Designing a minibinder against an ester cyclase

Target, an ester cyclase from the PVC group of bacteria: MSSANAAIARRWFEEVWNQRRTETIFELSAPAGLGATEFGPVADAQAFLDLVYLPFVTGFPDLRVDVEDVVSERDQAVVRWRAIGTHTGDVLGVPATGKRVSFRGVTWLGLRAGKLAQCWDSWNAHGLLQTLQGGPPAASVTLL

Starting design, a 68-residue minibinder: MDPELERAVKEMKGEHLKVMGRMSPKSREKIFEYGKAMSKYRKTGSEKDKKKVIKEAKKATKELKKDR

Predicted complex (target, then binder):
Amino acid sequence: MSSANAAIARRWFEEVWNQRRTETIFELSAPAGLGATEFGPVADAQAFLDLVYLPFVTGFPDLRVDVEDVVSERDQAVVRWRAIGTHTGDVLGVPATGKRVSFRGVTWLGLRAGKLAQCWDSWNAHGLLQTLQGGPPAASVTLL
Amino acid sequence: MDPELERAVKEMKGEHLKVMGRMSPKSREKIFEYGKAMSKYRKTGSEKDKKKVIKEAKKATKELKKDR
């Protein structure tokens, strides 16, 4: 049985990224939580919405994120995920390319009182950029 | 929302989208400082904190334009 923290982690990915339920970002985030993203830190839930979420759903309007596994212990949960989307909007400073891509990553979550207090993303954002621009292939980013 | 605040934030977000994949360390720092200022303003609602957000958003915009 997954812990309560694993359930919260699964809920975040499903509701935010697959259902586009932006109120979940605020509902599940701790008040002064910090996120370490591939584009630098974000100071809170609003910054995540504005500087990560909206750019990605704009760039990949059909974005879906599959949670492949969740491991949790004490006040942490680690999510292994894979995203698929079609690059029909501008993102990462790259004009829309029409390319359909899959990319994978890991999100490490610290929880406090049932809320996401810290997030650390690790995924190959540079590899995604290179793939969109016709550059060398990356093992973690697949052109579909 | 205050028109000056709205304009400064909108401009910063527009520049961020343009250079998101190639932001310098300094731009990442300025974006983070903006985020902290905005978080505080949302809690206090004060004119002092609003002016800080506008200032930090404009600083971030200036740095982001260097990343173009």

The target's site combines helix residues (Gln46, Ala47, Asp50, Leu51, Pro55, Phe56, Leu129), strand residue Leu34, and loop residues (Phe39 to Asp44, Leu92, Gly93). The binder meets it with two helices and their connecting loop. All structures and outcomes here are model predictions, untested by experiment.

Each candidate carries one binder mutation and is compared with the incumbent, the best design so far.

1. Q: What does G35Q do in the binder's second helix?

A: The modelled interaction gets much stronger. Gly35 only grazes the target's Ala43, whereas Gln35 hydrogen-bonds to the backbone of target Pro41 and Ala43 and packs against Ala43, Ala47 and Leu51. Filling this space with an amide probably outweighs the packing that binder Arg28 and Phe32 lose. This candidate becomes the incumbent.

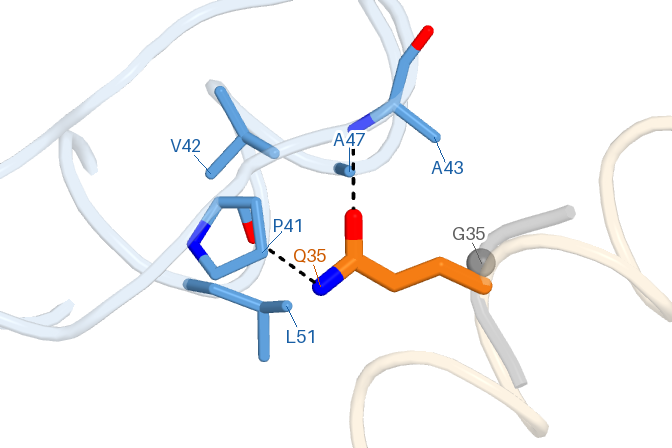
G35Q beside target Pro41, Ala43, Ala47 and Leu51, with the old side chain gray, the new one orange and target residues blue. Dashes in these pictures mark polar contacts in a single prediction; the discussion ignores those that don't recur across predictions.

2. Q: How does M20F fare in the binder's loop?

A: It makes the modelled interaction much weaker and is dropped. Phe20 keeps methionine's contacts with target Phe39, Pro55, Phe56 and Leu92 and adds Val52. Other contacts form nearby, but binder Gly21 loses its backbone hydrogen bond to target Leu92. The rigid ring may displace a loop that flexible methionine leaves settled.

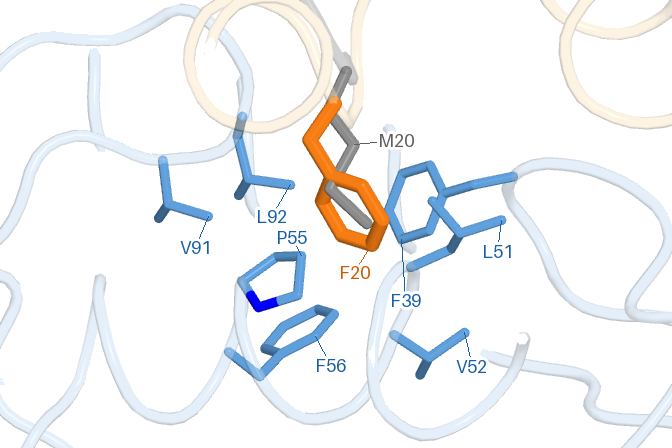
M20F among target Phe39, Val52, Pro55, Phe56 and Leu92.

3. Q: What follows from R42V in the second helix?

A: The modelled interaction is far weaker, so Arg42 stays. Arginine forms a salt bridge with target Asp44 and rests against Gln46. Short, uncharged valine cannot make that bridge, but this candidate's placement is too uncertain to interpret its contacts.

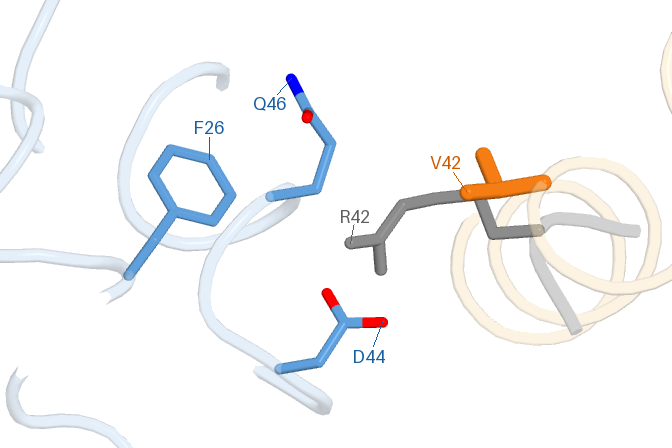
R42V near target Asp44 and Gln46.

4. Q: What about R42K at the same position?

A: The modelled interaction is about unchanged, and the incumbent stands. Lys42 lacks the salt bridge to target Asp44 and only brushes Gln46. A positive charge near the aspartate may be enough without direct pairing.

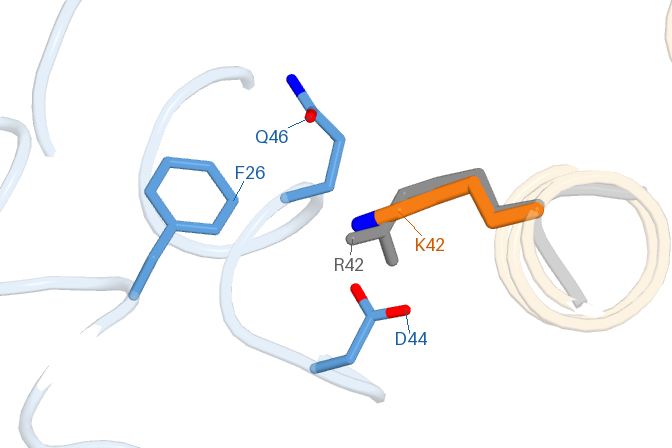
R42K near target Asp44 and Gln46.

5. Q: How does L17T affect the binder's first helix?

A: It leaves the modelled interaction much as it was and is not kept. Leu17 lies against target Pro55, while Thr17 touches Val91 and makes a backbone hydrogen bond to Gly93. Binder Gly21 loses its bond to target Leu92, so gains and losses may cancel.

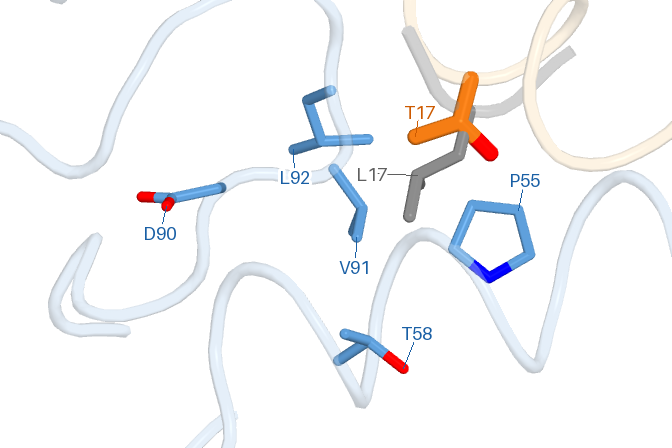
L17T near target Pro55, Val91 and Leu92.

6. Q: What happens with G21W in the loop?

A: The modelled interaction gets weaker, and glycine is retained. Trp21 packs against target Phe39, Leu92, Ala125, Leu128 and Leu129, but gives up glycine's backbone hydrogen bond to Leu92. The loop's shape may matter more than added hydrophobic contact.

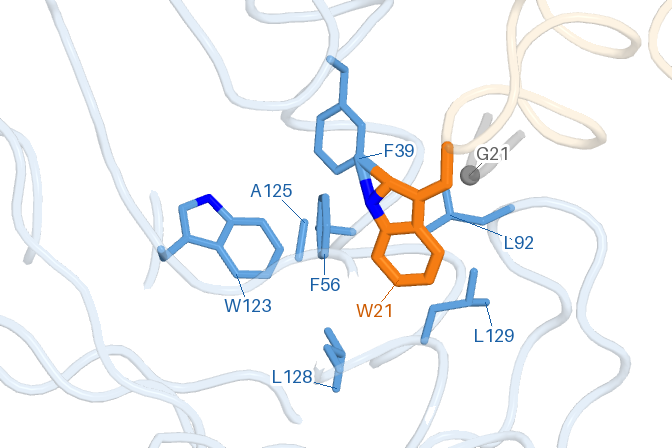
G21W among target Phe39, Leu92, Ala125, Leu128 and Leu129.

7. Q: What is the effect of R42M?

A: A much weaker modelled interaction rules this candidate out. Met42 preserves the packing on target Gln46 but has no charge to offer Asp44. Since lysine is tolerated and both neutral replacements do poorly, positive charge appears to matter more than length.

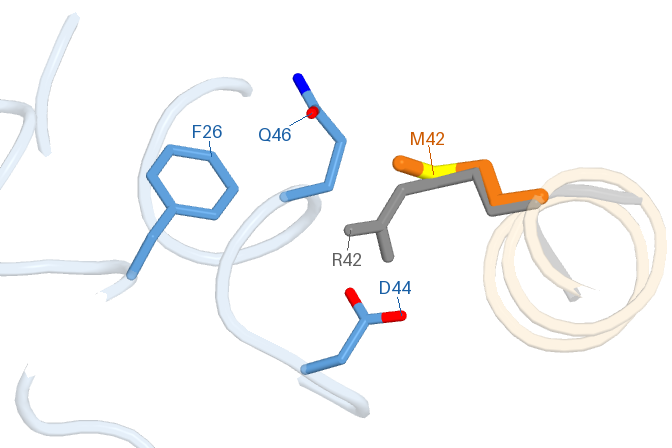
R42M near target Asp44 and Gln46.

8. Q: Where does L17Y lead?

A: The modelled interaction holds roughly steady, so Leu17 remains. Tyr17 keeps the contact with target Pro55, packs against and hydrogen-bonds to Thr58, and makes a backbone bond to Gly93. The contacts do not explain why these additions bring no gain.

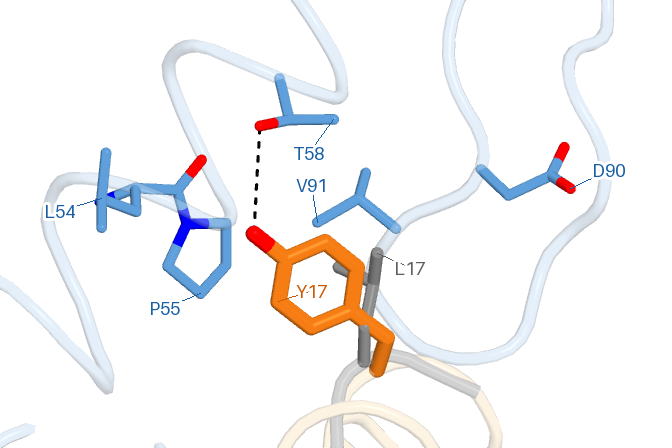
L17Y near target Pro55 and Thr58.

9. Q: How does the loop respond to G21S?

A: The modelled interaction weakens, and the mutation is discarded. Ser21 touches target Phe39, but the backbone bond to Leu92 disappears, as does binder Met20's contact with target Phe56. With small and large replacements both costly, the loop may need a backbone conformation that glycine adopts most easily.

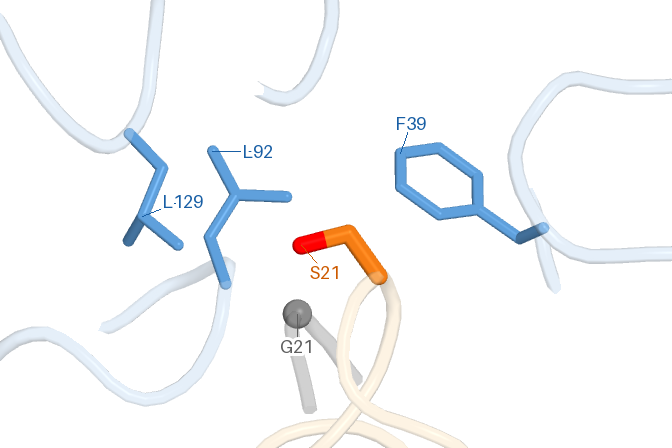
G21S near target Phe39, Leu92 and Leu129.

10. Q: What does F32Y do in the second helix?

A: There is little change in the modelled interaction, and Phe32 stays. Both rings pack against target Leu34, Pro41 and Ala43. The added hydroxyl finds no hydrogen-bond partner on the target.

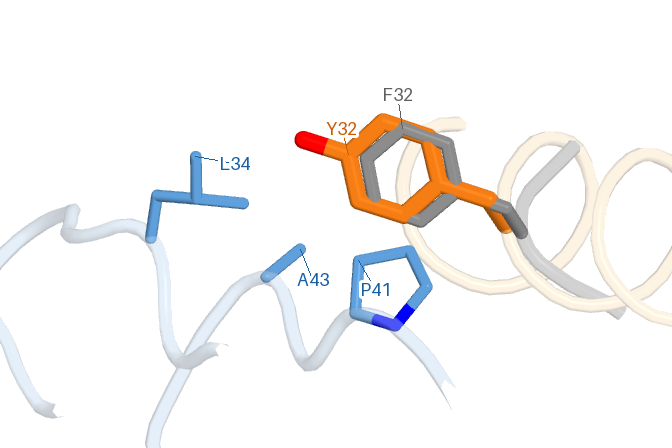
F32Y beside target Leu34, Pro41 and Ala43.

11. Q: What comes of H16Y in the first helix?

A: The modelled interaction gets stronger. His16 simply packs against target Leu51, while Tyr16 also hydrogen-bonds to that residue's backbone. The longer aromatic side chain probably brings its hydroxyl within reach while preserving the packing. The new incumbent carries both G35Q and H16Y.

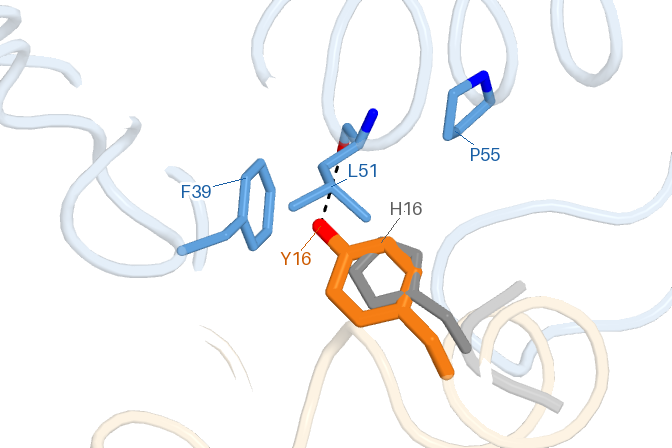
H16Y near target Phe39, Leu51 and Pro55.

12. Q: How does Y16Q compare?

A: The modelled interaction becomes much weaker, so Tyr16 is kept. Gln16 still touches target Leu51 but loses the hydrogen bond to its backbone. Histidine also lacks that bond, so the size of this drop hints that an aromatic ring matters too.

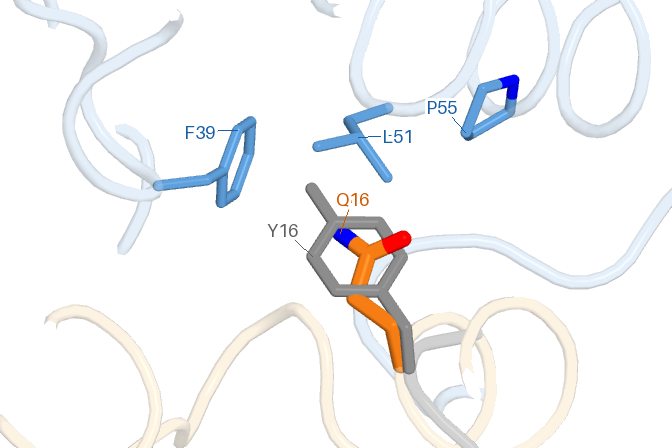
Y16Q near target Phe39, Leu51 and Pro55.

13. Q: What does M20K do in the loop?

A: It sharply weakens the modelled interaction, and Met20 stays. Lys20 keeps contact with target Phe39 and Leu92 and hydrogen-bonds to the backbone of Leu51, but loses Pro55 and Phe56. Placing a charge in this hydrophobic patch probably costs more than the bond returns.

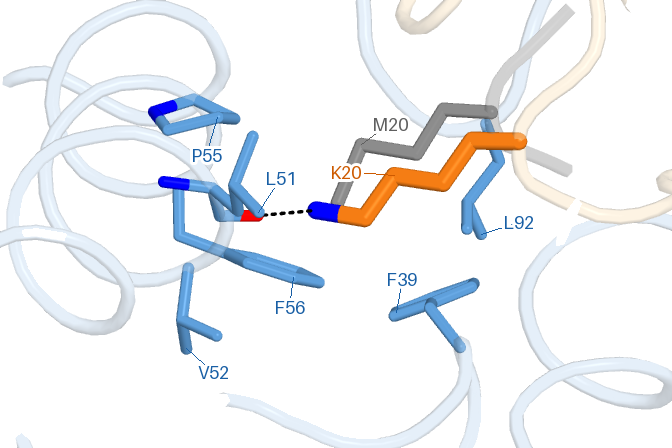
M20K among target Phe39, Leu51, Pro55, Phe56 and Leu92.

14. Q: How does F32K turn out?

A: The modelled interaction is far weaker, and the candidate is set aside. In the incumbent, Phe32 rests on target Pro41 and Ala43, whereas Lys32 makes no lasting target contact. Binder Met20 also loses target Phe56, and binder Met23 loses target Phe39, suggesting that the ring helps seat the neighbouring loop.

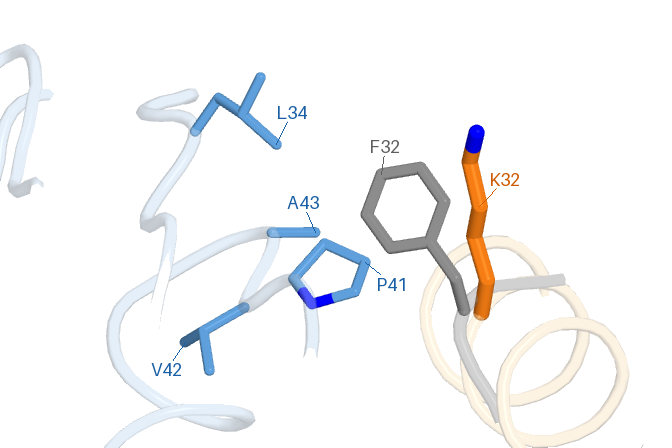
F32K near target Leu34, Pro41, Val42 and Ala43.

15. Q: What happens when Q35G restores the starting residue?

A: The modelled interaction gets weaker, so Gln35 remains. Glycine loses the hydrogen bonds to the backbone of target Pro41 and Ala43 and the packing against Val42, Ala47 and Leu51, and scarcely reaches Ala43. Binder Phe32 regains target Val42, apparently too little to compensate.

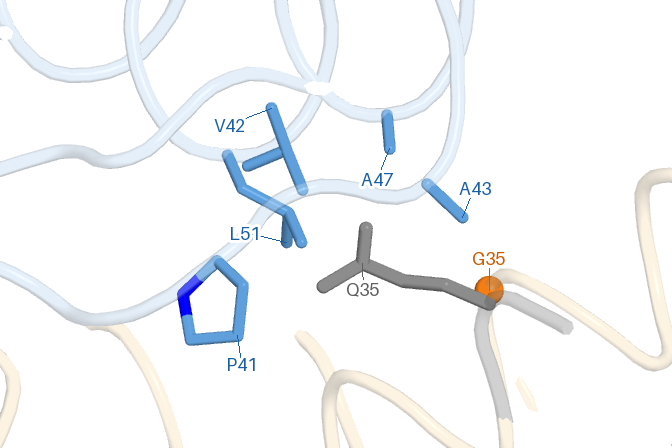
Q35G beside target Pro41, Val42, Ala43, Ala47 and Leu51.

16. Q: How does F32Y behave with Tyr16 present?

A: Again the modelled interaction is essentially level, and the incumbent stands. Tyr32 packs against target Pro41 and Ala43 just as phenylalanine does, so the ring seems to be the useful part.

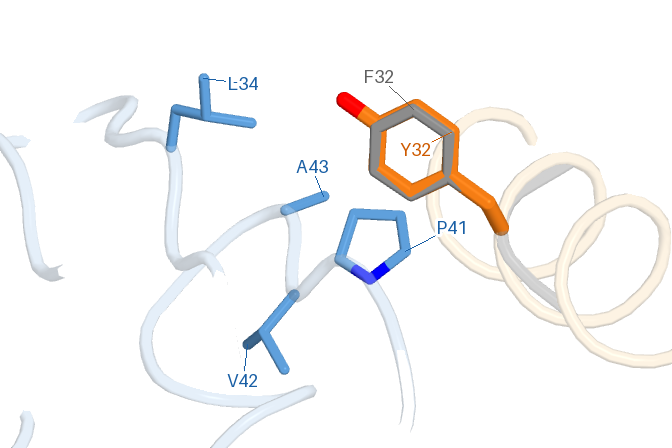
F32Y near target Leu34, Pro41, Val42 and Ala43.

The best design carries H16Y and G35Q. Its modelled interaction is much stronger than that of the start, and its interface is predicted with confidence.

Final design: MDPELERAVKEMKGEYLKVMGRMSPKSREKIFEYQKAMSKYRKTGSEKDKKKVIKEAKKATKELKKDR

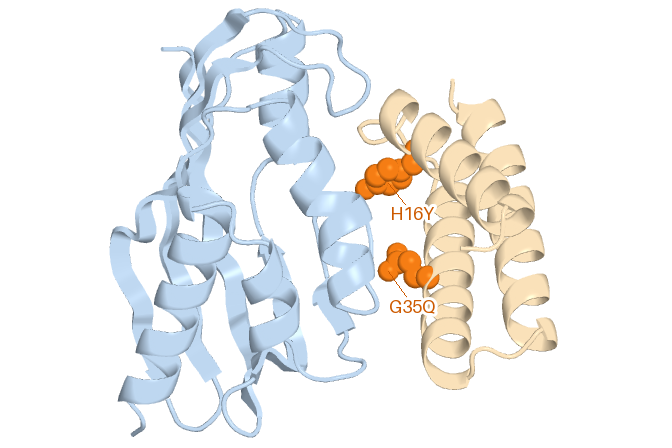
The whole final complex, with the target pale blue, the binder pale orange and the side chains that differ from the start as orange spheres.

What does this target want from a binder? The predictions favor side chains that pack closely while hydrogen-bonding to its backbone: Gln35 against target Pro41 and Ala43, and Tyr16 against target Leu51. They also favor flexible, nonpolar Met20 in the patch formed by target Phe39, Pro55, Phe56 and Leu92, glycine at binder position 21, an aromatic ring at 32, and arginine or lysine at 42 near target Asp44.

Binder position 17 accepts leucine, threonine or tyrosine. Binder Lys13, Met23 and Ser39 contact target Asp50, Phe39 and Asp44 respectively, but are never varied, so their importance is unknown.

The predictions disfavor lysine at 20 or 32, phenylalanine at 20, glutamine at 16, glycine at 35, and replacing Gly21 or removing the charge at 42. Extra contacts alone do not ensure a stronger modelled interaction, especially in the binder's loop.